# Substitutions in a minibinder against a Gordonia PH domain-containing protein

How does a binder cover a helical surface that mixes greasy, polar and charged groups? On this PH domain-containing protein from Gordonia, leucine, methionine and alanine lie among hydroxyls, acids and arginines, and each facing side chain must suit its neighbors in both shape and chemistry. All structures and binding changes here are computed predictions, not observations.

Target sequence: MGNYSDLDRQEWIRGLSVHLADRADDAPWMTAVRIGDQSVTYGDLVDSLHGYRRVVDSHYMSVESAITAAVLHNIPSLAEMSPRDLARSMQEIVQWLGRDLGPIRSTLRSVV

Starting 92-residue minibinder: PSEEMIKKENEFKDKASKVIIVLQKKIKKLKYGNLTQEEKEKELEEAEKIVKKEKKKLEEFAKKHNLSKELLIPYLALILASLVMIYWLVEN

Structure prediction before any mutation:
């Protein structure tokens, strides 16, 4: 049996990566995330994400790990947070980045 | 870049990838291993110790061999991203 919540989240995350690529094509100069004095544009975020996607695919890592790494790459102050605070902050950042995608949809199917 | 530099870069990548593999095995264990909360918290504690130790070693290796930030930063980001995933799985 799989983790239906994790699978639904990972599918939403794949949609987010496409959405970010579209934003970077349309307005690469626009700020995607701002944390204190540090920020990253959609262009720079997606450039980093493309690089991390290649590594995560070859290491069986999730697309979410690639997005997390891309944000950390561009906003290094996040790495100074405790891992617990970083995990919470990253969840908020991901929800912010995907705010136009709607909520994560649960695939309601019978578990056999 | 010299053949020696390329060799040290590949050694760095290998070292960092091994840390990532260990963390990914823990992620699979947390997702599918039917662990108690106590067991999950022990996995997280071990992961924190591994990351603290191995991050320091990787930074020292990179400094010793003058490896670029462009090589160092991505692998450290992936290691930290893996630890973040572990925290999320333990707390949720």
């Amino acid at each position: 049996m799989g983790n239906y919540s994790d699978l639904d989240r990972q599918e939403w995350i794949r949609g987010l990566s496409v959405h970010l690529a579209d934003r970077a094509d349309d307005a690469p100069w626009m700020t995607a995330v701002r944390i204190g004095d540090q920020s990253v544009t959609y262009g720079d975020l997606v450039d980093s994400l493309h690089g991390y996607r290649r590594v995560v695919d070859s290491h069986y890592m999730s697309v979410e790990s690639a997005i997390t790494a891309a944000v950390l790459h561009n906003i290094p102050s996040l790495a100074e947070m405790s891992p617990r605070d970083l995990a919470r902050s990253m969840q908020e950042i991901v929800q912010w980045l995907g705010r136009d995608l709607g909520p994560i949809r649960s695939t309601l199917r019978s578990v056999v | 870049p010299s053949e020696e530099m390329i060799k040290k870069e590949n050694e760095f990548k290998d070292k960092a990838s091994k840390v990532i593999i260990v963390l990914q095995k823990k992620i699979k264990k947390l997702k599918y291993g039917n662990l108690t909360q106590e067991e999950k918290e022990k996995e997280l504690e071990e992961a924190e110790k591994i990351v603290k130790k191995e991050k320091k070693k990787l930074e020292e290796f990179a400094k010793k061999h003058n490896l670029s930030k462009e090589l160092l930063i991505p692998y450290l980001a992936l290691i930290l991203a893996s630890l973040v995933m572990i925290y999320w799985l333990v707390e949720n």

Every substitution is in the binder, and each candidate is compared with the best design so far, initially the starting one.

## A81M

Ala81, in binder helix 3, rests against target Thr68. Which is predicted to bind more tightly, A81M or the starting design?

The starting design, by far. Methionine reaches target Thr68, Ala69, Leu86 and Met90, but binder residues 77, 80 and 88 lose contacts. Its bulk probably disturbs the surrounding fit.

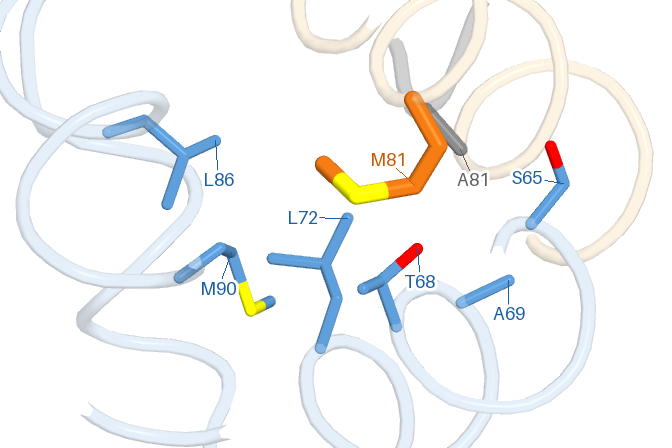
A81M near target Thr68, Ala69, Leu86 and Met90, with the old side chain gray, the new one orange and target residues blue. Only one of the repeated predictions is pictured each time, with dashes for its possible hydrogen bonds; only those that persist from model to model count as bonds in the text.

## L80M

Leu80, also in helix 3, nestles against target Leu72, Ala79 and Leu86. Does L80M hold the target more tightly?

Seemingly not; its predicted grip stays similar. Methionine only grazes the two leucines, but a flexible hydrophobic chain may be an adequate stand-in.

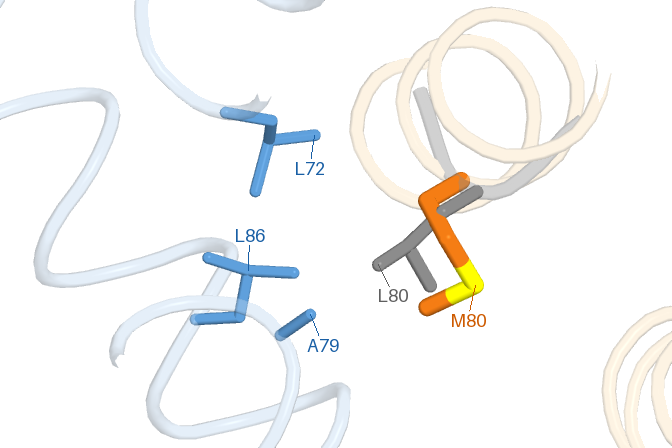
L80M beside target Leu72, Ala79 and Leu86.

## A81L

Leucine replaces the alanine touching target Thr68. Does predicted binding rise?

No, it falls steeply, and no reliable pose emerges. Together with A81M, this suggests little room at position 81.

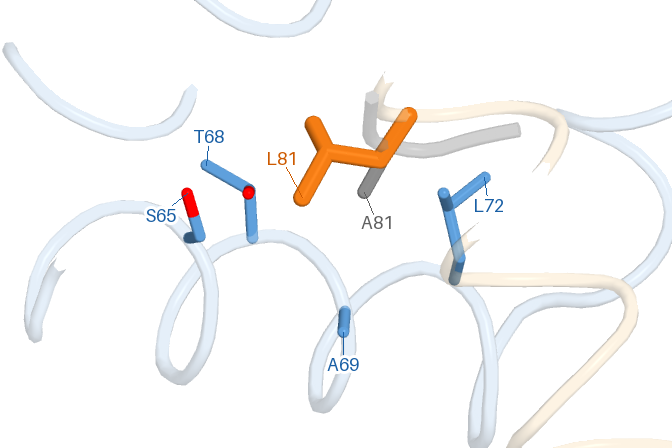
A81L beside target Ser65, Thr68, Ala69 and Leu72.

## W88F

Trp88, late in helix 3, lies against target Arg9. What is the call on W88F: keep, cut or indifferent?

Indifferent; predicted binding is flat, so tryptophan stays. The smaller ring meets target Gln91 instead, suggesting that the arginine contact is dispensable.

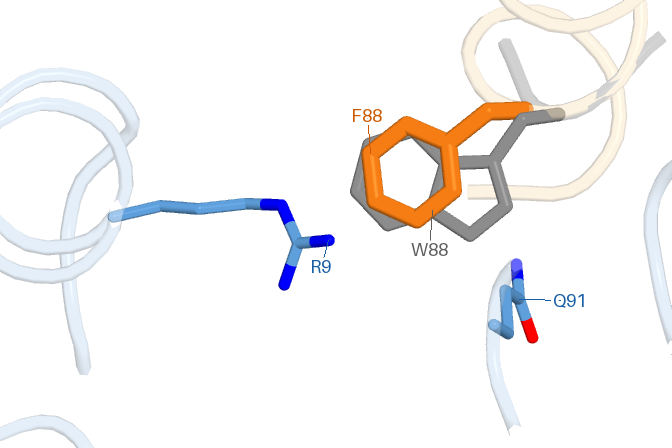
W88F with target Arg9 and Gln91.

## L78Y

Leu78, in helix 3, sits among target Tyr52, Val55 and Met61. Which should bind more tightly, L78Y or the starting design?

The starting design is predicted to. Tyrosine touches target Met61 and Ser65, and the pose shifts, costing binder Gln24, Leu80 and Ala81 contacts while others form. The ring probably fits leucine's space poorly.

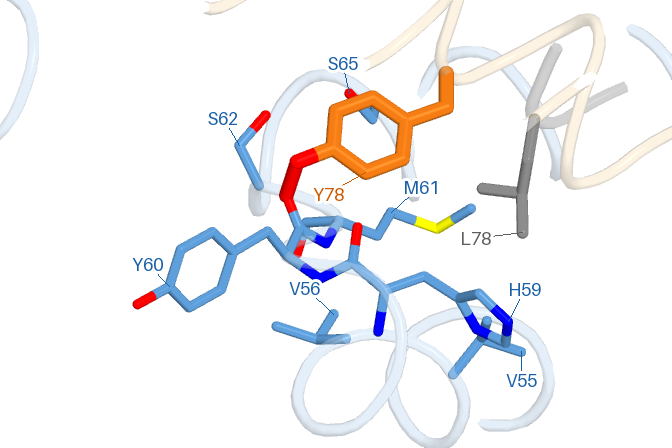
L78Y near target Val55, Met61 and Ser65.

## S82G

Ser82, in helix 3, just brushes target Met61. Does S82G grip more tightly?

Seemingly not; the modelled grip is similar. Glycine makes no lasting target contact, but serine probably contributed little.

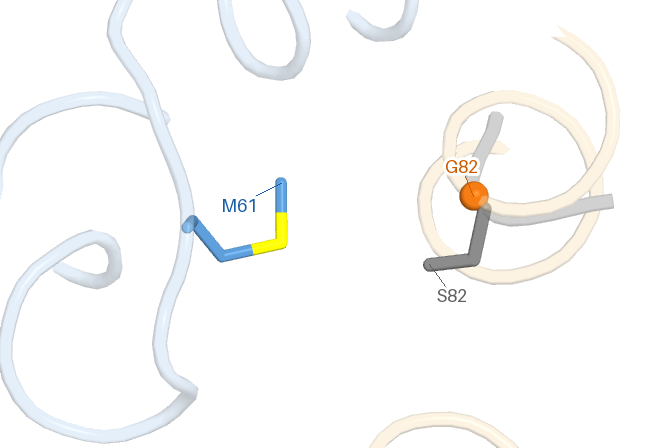
S82G beside target Met61.

## I20T

Ile20, in binder helix 1, leans on Met61 in a target loop. Does predicted binding rise after I20T?

No, it stays flat. Threonine, similarly branched, keeps that contact, which may suffice even though binder Leu78 loses touch with Met61.

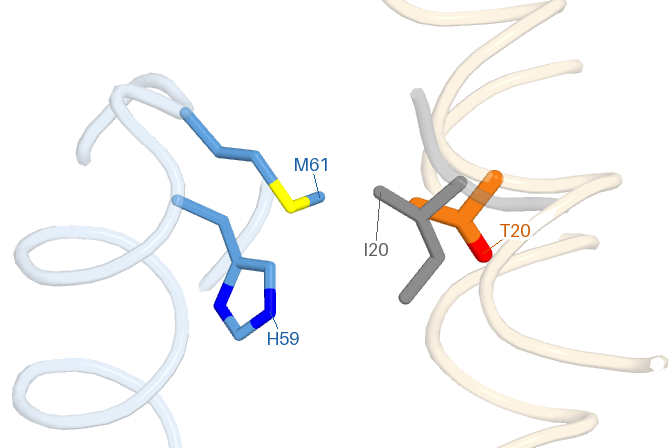
I20T with target His59 and Met61.

## L78F

Phenylalanine replaces the leucine among target Tyr52, Val55 and Met61. Keep, cut or indifferent?

Cut; predicted binding worsens greatly. The ring contacts target Val55, Val56 and Met61 but not Tyr52, and the pose shifts. Both aromatics displace the binder, pointing to shape as the problem.

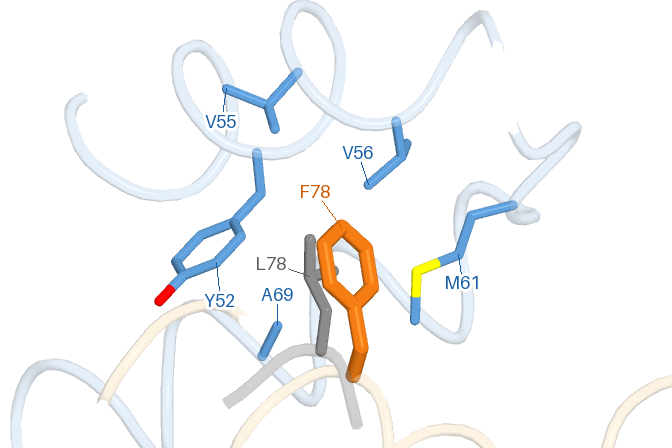
L78F among target Tyr52, Val55, Val56 and Met61.

## L80F

Phenylalanine replaces the leucine facing target Leu72, Ala79 and Leu86. Which do the predictions favor, L80F or the starting design?

The starting design, by a wide margin. The candidate has no dependable pose; perhaps a rigid ring cannot fit where flexible methionine can.

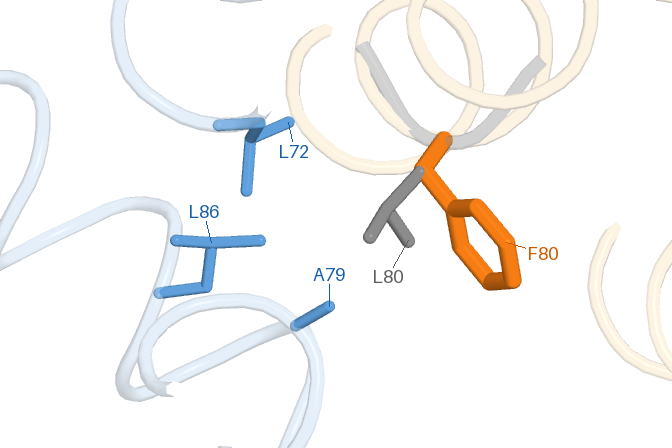
L80F overlaid on the earlier design's pose, with target Leu72, Ala79 and Leu86.

## I20D

Aspartate replaces the isoleucine on target Met61. Does I20D hold on more tightly?

Seemingly not; its predicted grip loosens. Aspartate scarcely reaches target His59 and Met61. Unlike threonine, it is charged and has no methyl group, probably making it a poor partner for methionine.

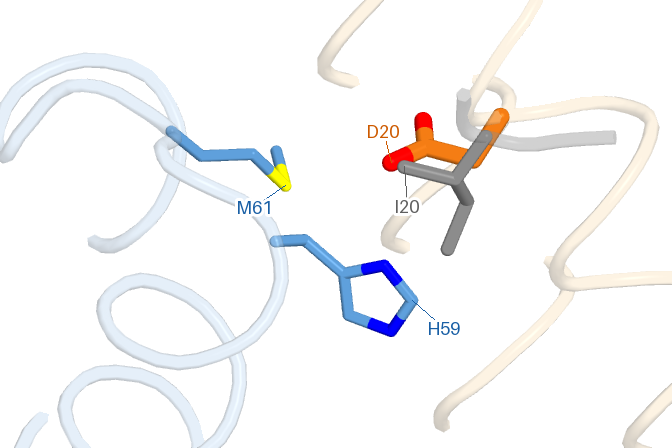
I20D with target His59 and Met61.

## E91D

Glu91, at the end of helix 3, forms a salt bridge with target Arg84. Does computed binding rise after E91D?

Yes, and this becomes the best design so far. The shorter acid has no persistent target contact, while binder Ile20 gains packing with target His59, and binder Lys31 with target Asp6. These distant changes do not clearly explain the gain.

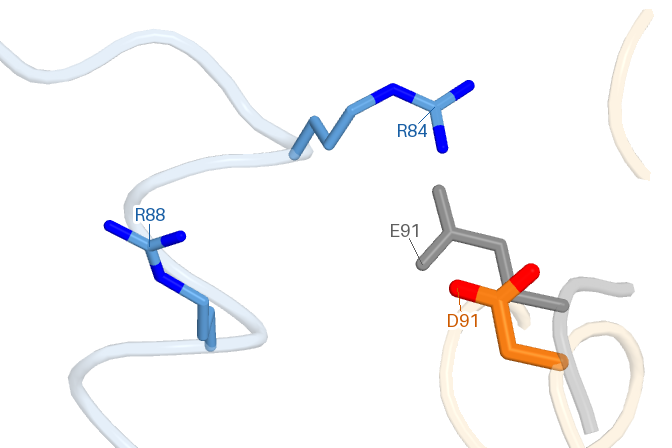
E91D with target Arg84 and Arg88.

## W88P

In the E91D design, Trp88 contacts target Glu64, Met90 and Gln91 and hydrogen-bonds to the backbone of target Ala87. What is the call on W88P?

Keep; predicted binding improves, so W88P/E91D goes forward. Proline only skims target Gln91, but binder Asp91 now forms a salt bridge with target Arg84, and binder Leu80 gains contact with target Leu72. Binder Ala81 loses target Ser65. Proline may reshape the helix end, positioning the acid better.

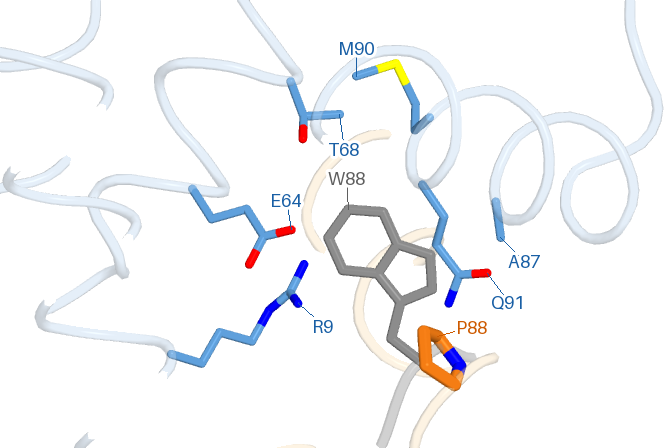
W88P near target Glu64, Ala87, Met90 and Gln91.

## L78S

Leu78 now touches target Tyr52, Val55, Met61 and Ala69. Which is expected to bind more tightly, the L78S candidate or the best design so far?

The best design so far. Serine retains only Met61. New hydrogen bonds from binder Gln24 to target Ser65 and the Ser62 backbone apparently cannot repay the lost hydrophobic packing.

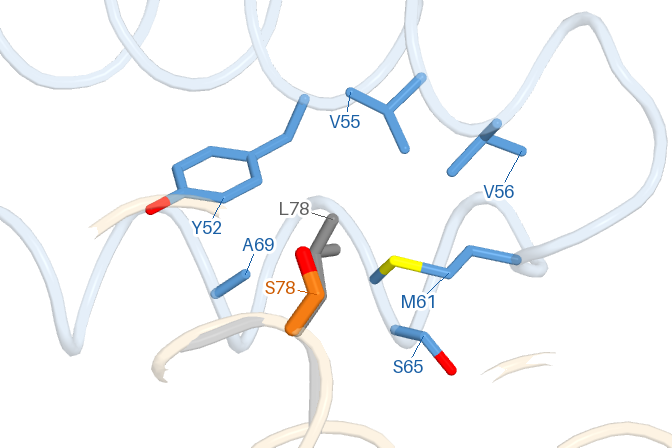
L78S among target Tyr52, Val55, Met61 and Ala69.

## L80D

Aspartate replaces the leucine against target Leu72, Ala79 and Leu86. Does this candidate grip more tightly?

Seemingly not; the modelled grip weakens. Aspartate makes only glancing contact with Leu72 and Ala79, and a charge is probably costly on this nonpolar patch.

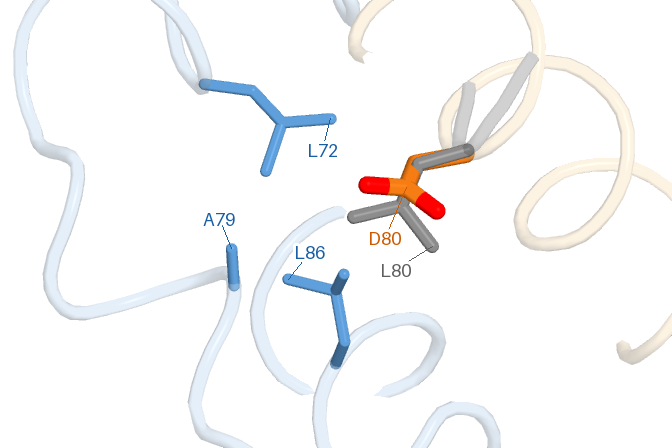
L80D beside target Leu72, Ala79 and Leu86.

## M85W

Met85, in helix 3, lies against target Glu64. Does predicted binding rise with M85W?

No, it stays level, and methionine remains. Tryptophan contacts target Glu64, Met90, Gln91 and Val94 and hydrogen-bonds to Thr68 and the Glu64 backbone. Why this broader reach brings no gain is unclear.

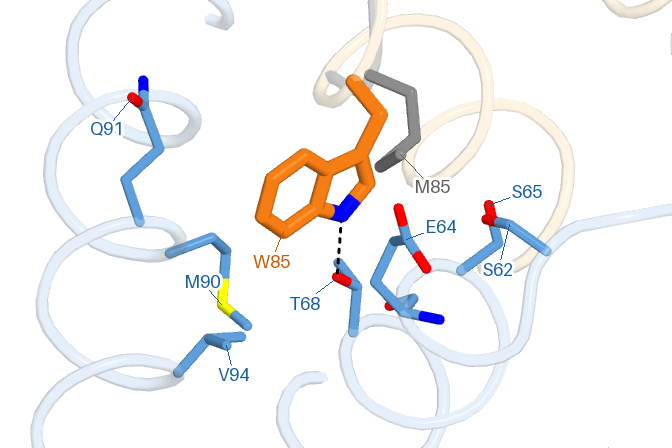
M85W near target Glu64, Thr68, Met90, Gln91 and Val94.

## Y32H

Tyr32, in helix 1, hydrogen-bonds to target Asp6. Keep Y32H, cut it, or neither?

Neither; predicted binding is flat, so tyrosine stays. Histidine holds no stable target contact, suggesting that this hydrogen bond is worth little.

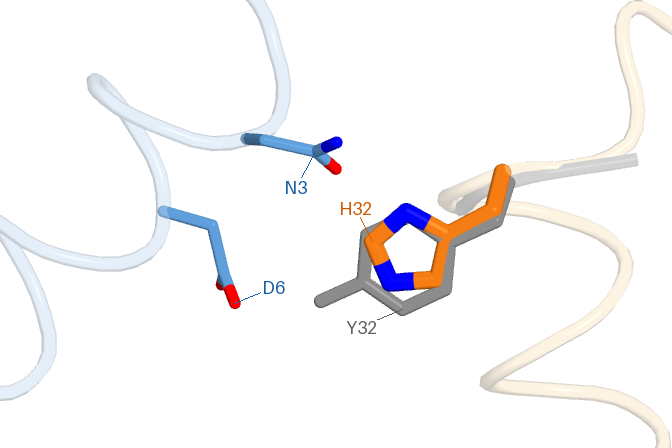
Y32H with target Asn3 and Asp6.

## A77N

Ala77, in helix 3, touches target Tyr52 and Ala69. Which is predicted to bind more tightly, the A77N candidate or the best design so far?

The A77N candidate, which is carried forward. Asparagine keeps both contacts, reaches target Leu72 and hydrogen-bonds to Tyr52, while binder Ala81 regains target Ser65. The compact amide probably fills spare room while finding a polar partner.

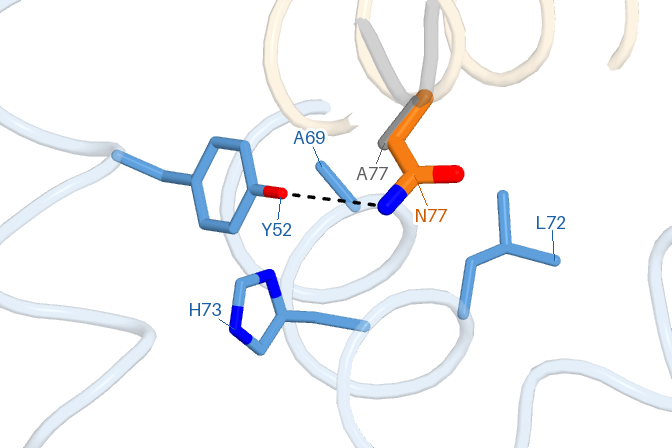
A77N among target Tyr52, Ala69, Leu72 and His73.

## The resulting design

The best design overall is A77N/W88P/E91D, predicted to bind far better than the start, with a confidently modelled interface.

Final sequence: PSEEMIKKENEFKDKASKVIIVLQKKIKKLKYGNLTQEEKEKELEEAEKIVKKEKKKLEEFAKKHNLSKELLIPYLNLILASLVMIYPLVDN

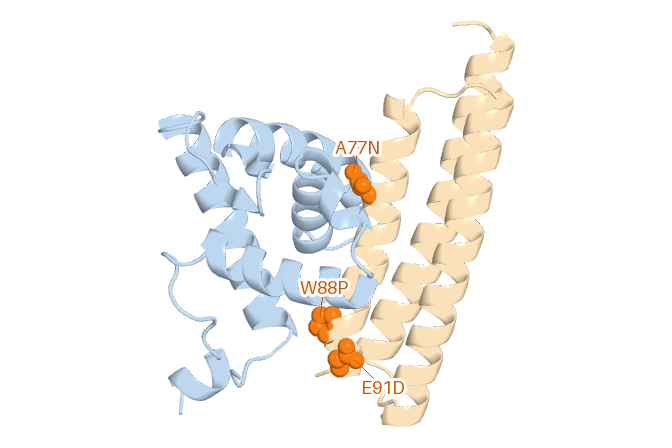
The final complex, with the target pale blue, the binder pale orange and side chains that differ from the start as orange spheres.

## What this target wants

The predictions favor a closely fitted helix 3. Binder position 78 suits leucine against target Tyr52, Val55, Met61 and Ala69. Position 80 suits leucine or methionine beside target Leu72 and Leu86, position 81 a small alanine against target Thr68, and position 77 an asparagine bonding to target Tyr52. Binder Pro74, Leu83, Val84 and Tyr87 extend this face but were not varied.

At the helix end, the predictions favor Pro88 with Asp91, which pairs with target Arg84. In helix 1, position 20 accepts isoleucine or threonine against target Met61. Positions 32, 82 and 85 each tolerate the one substitution tried.

They disfavor bulk at 81, aromatic rings at 78 or 80, serine at 78, and aspartate at 20 or 80. Extra contacts alone do not ensure better predicted binding.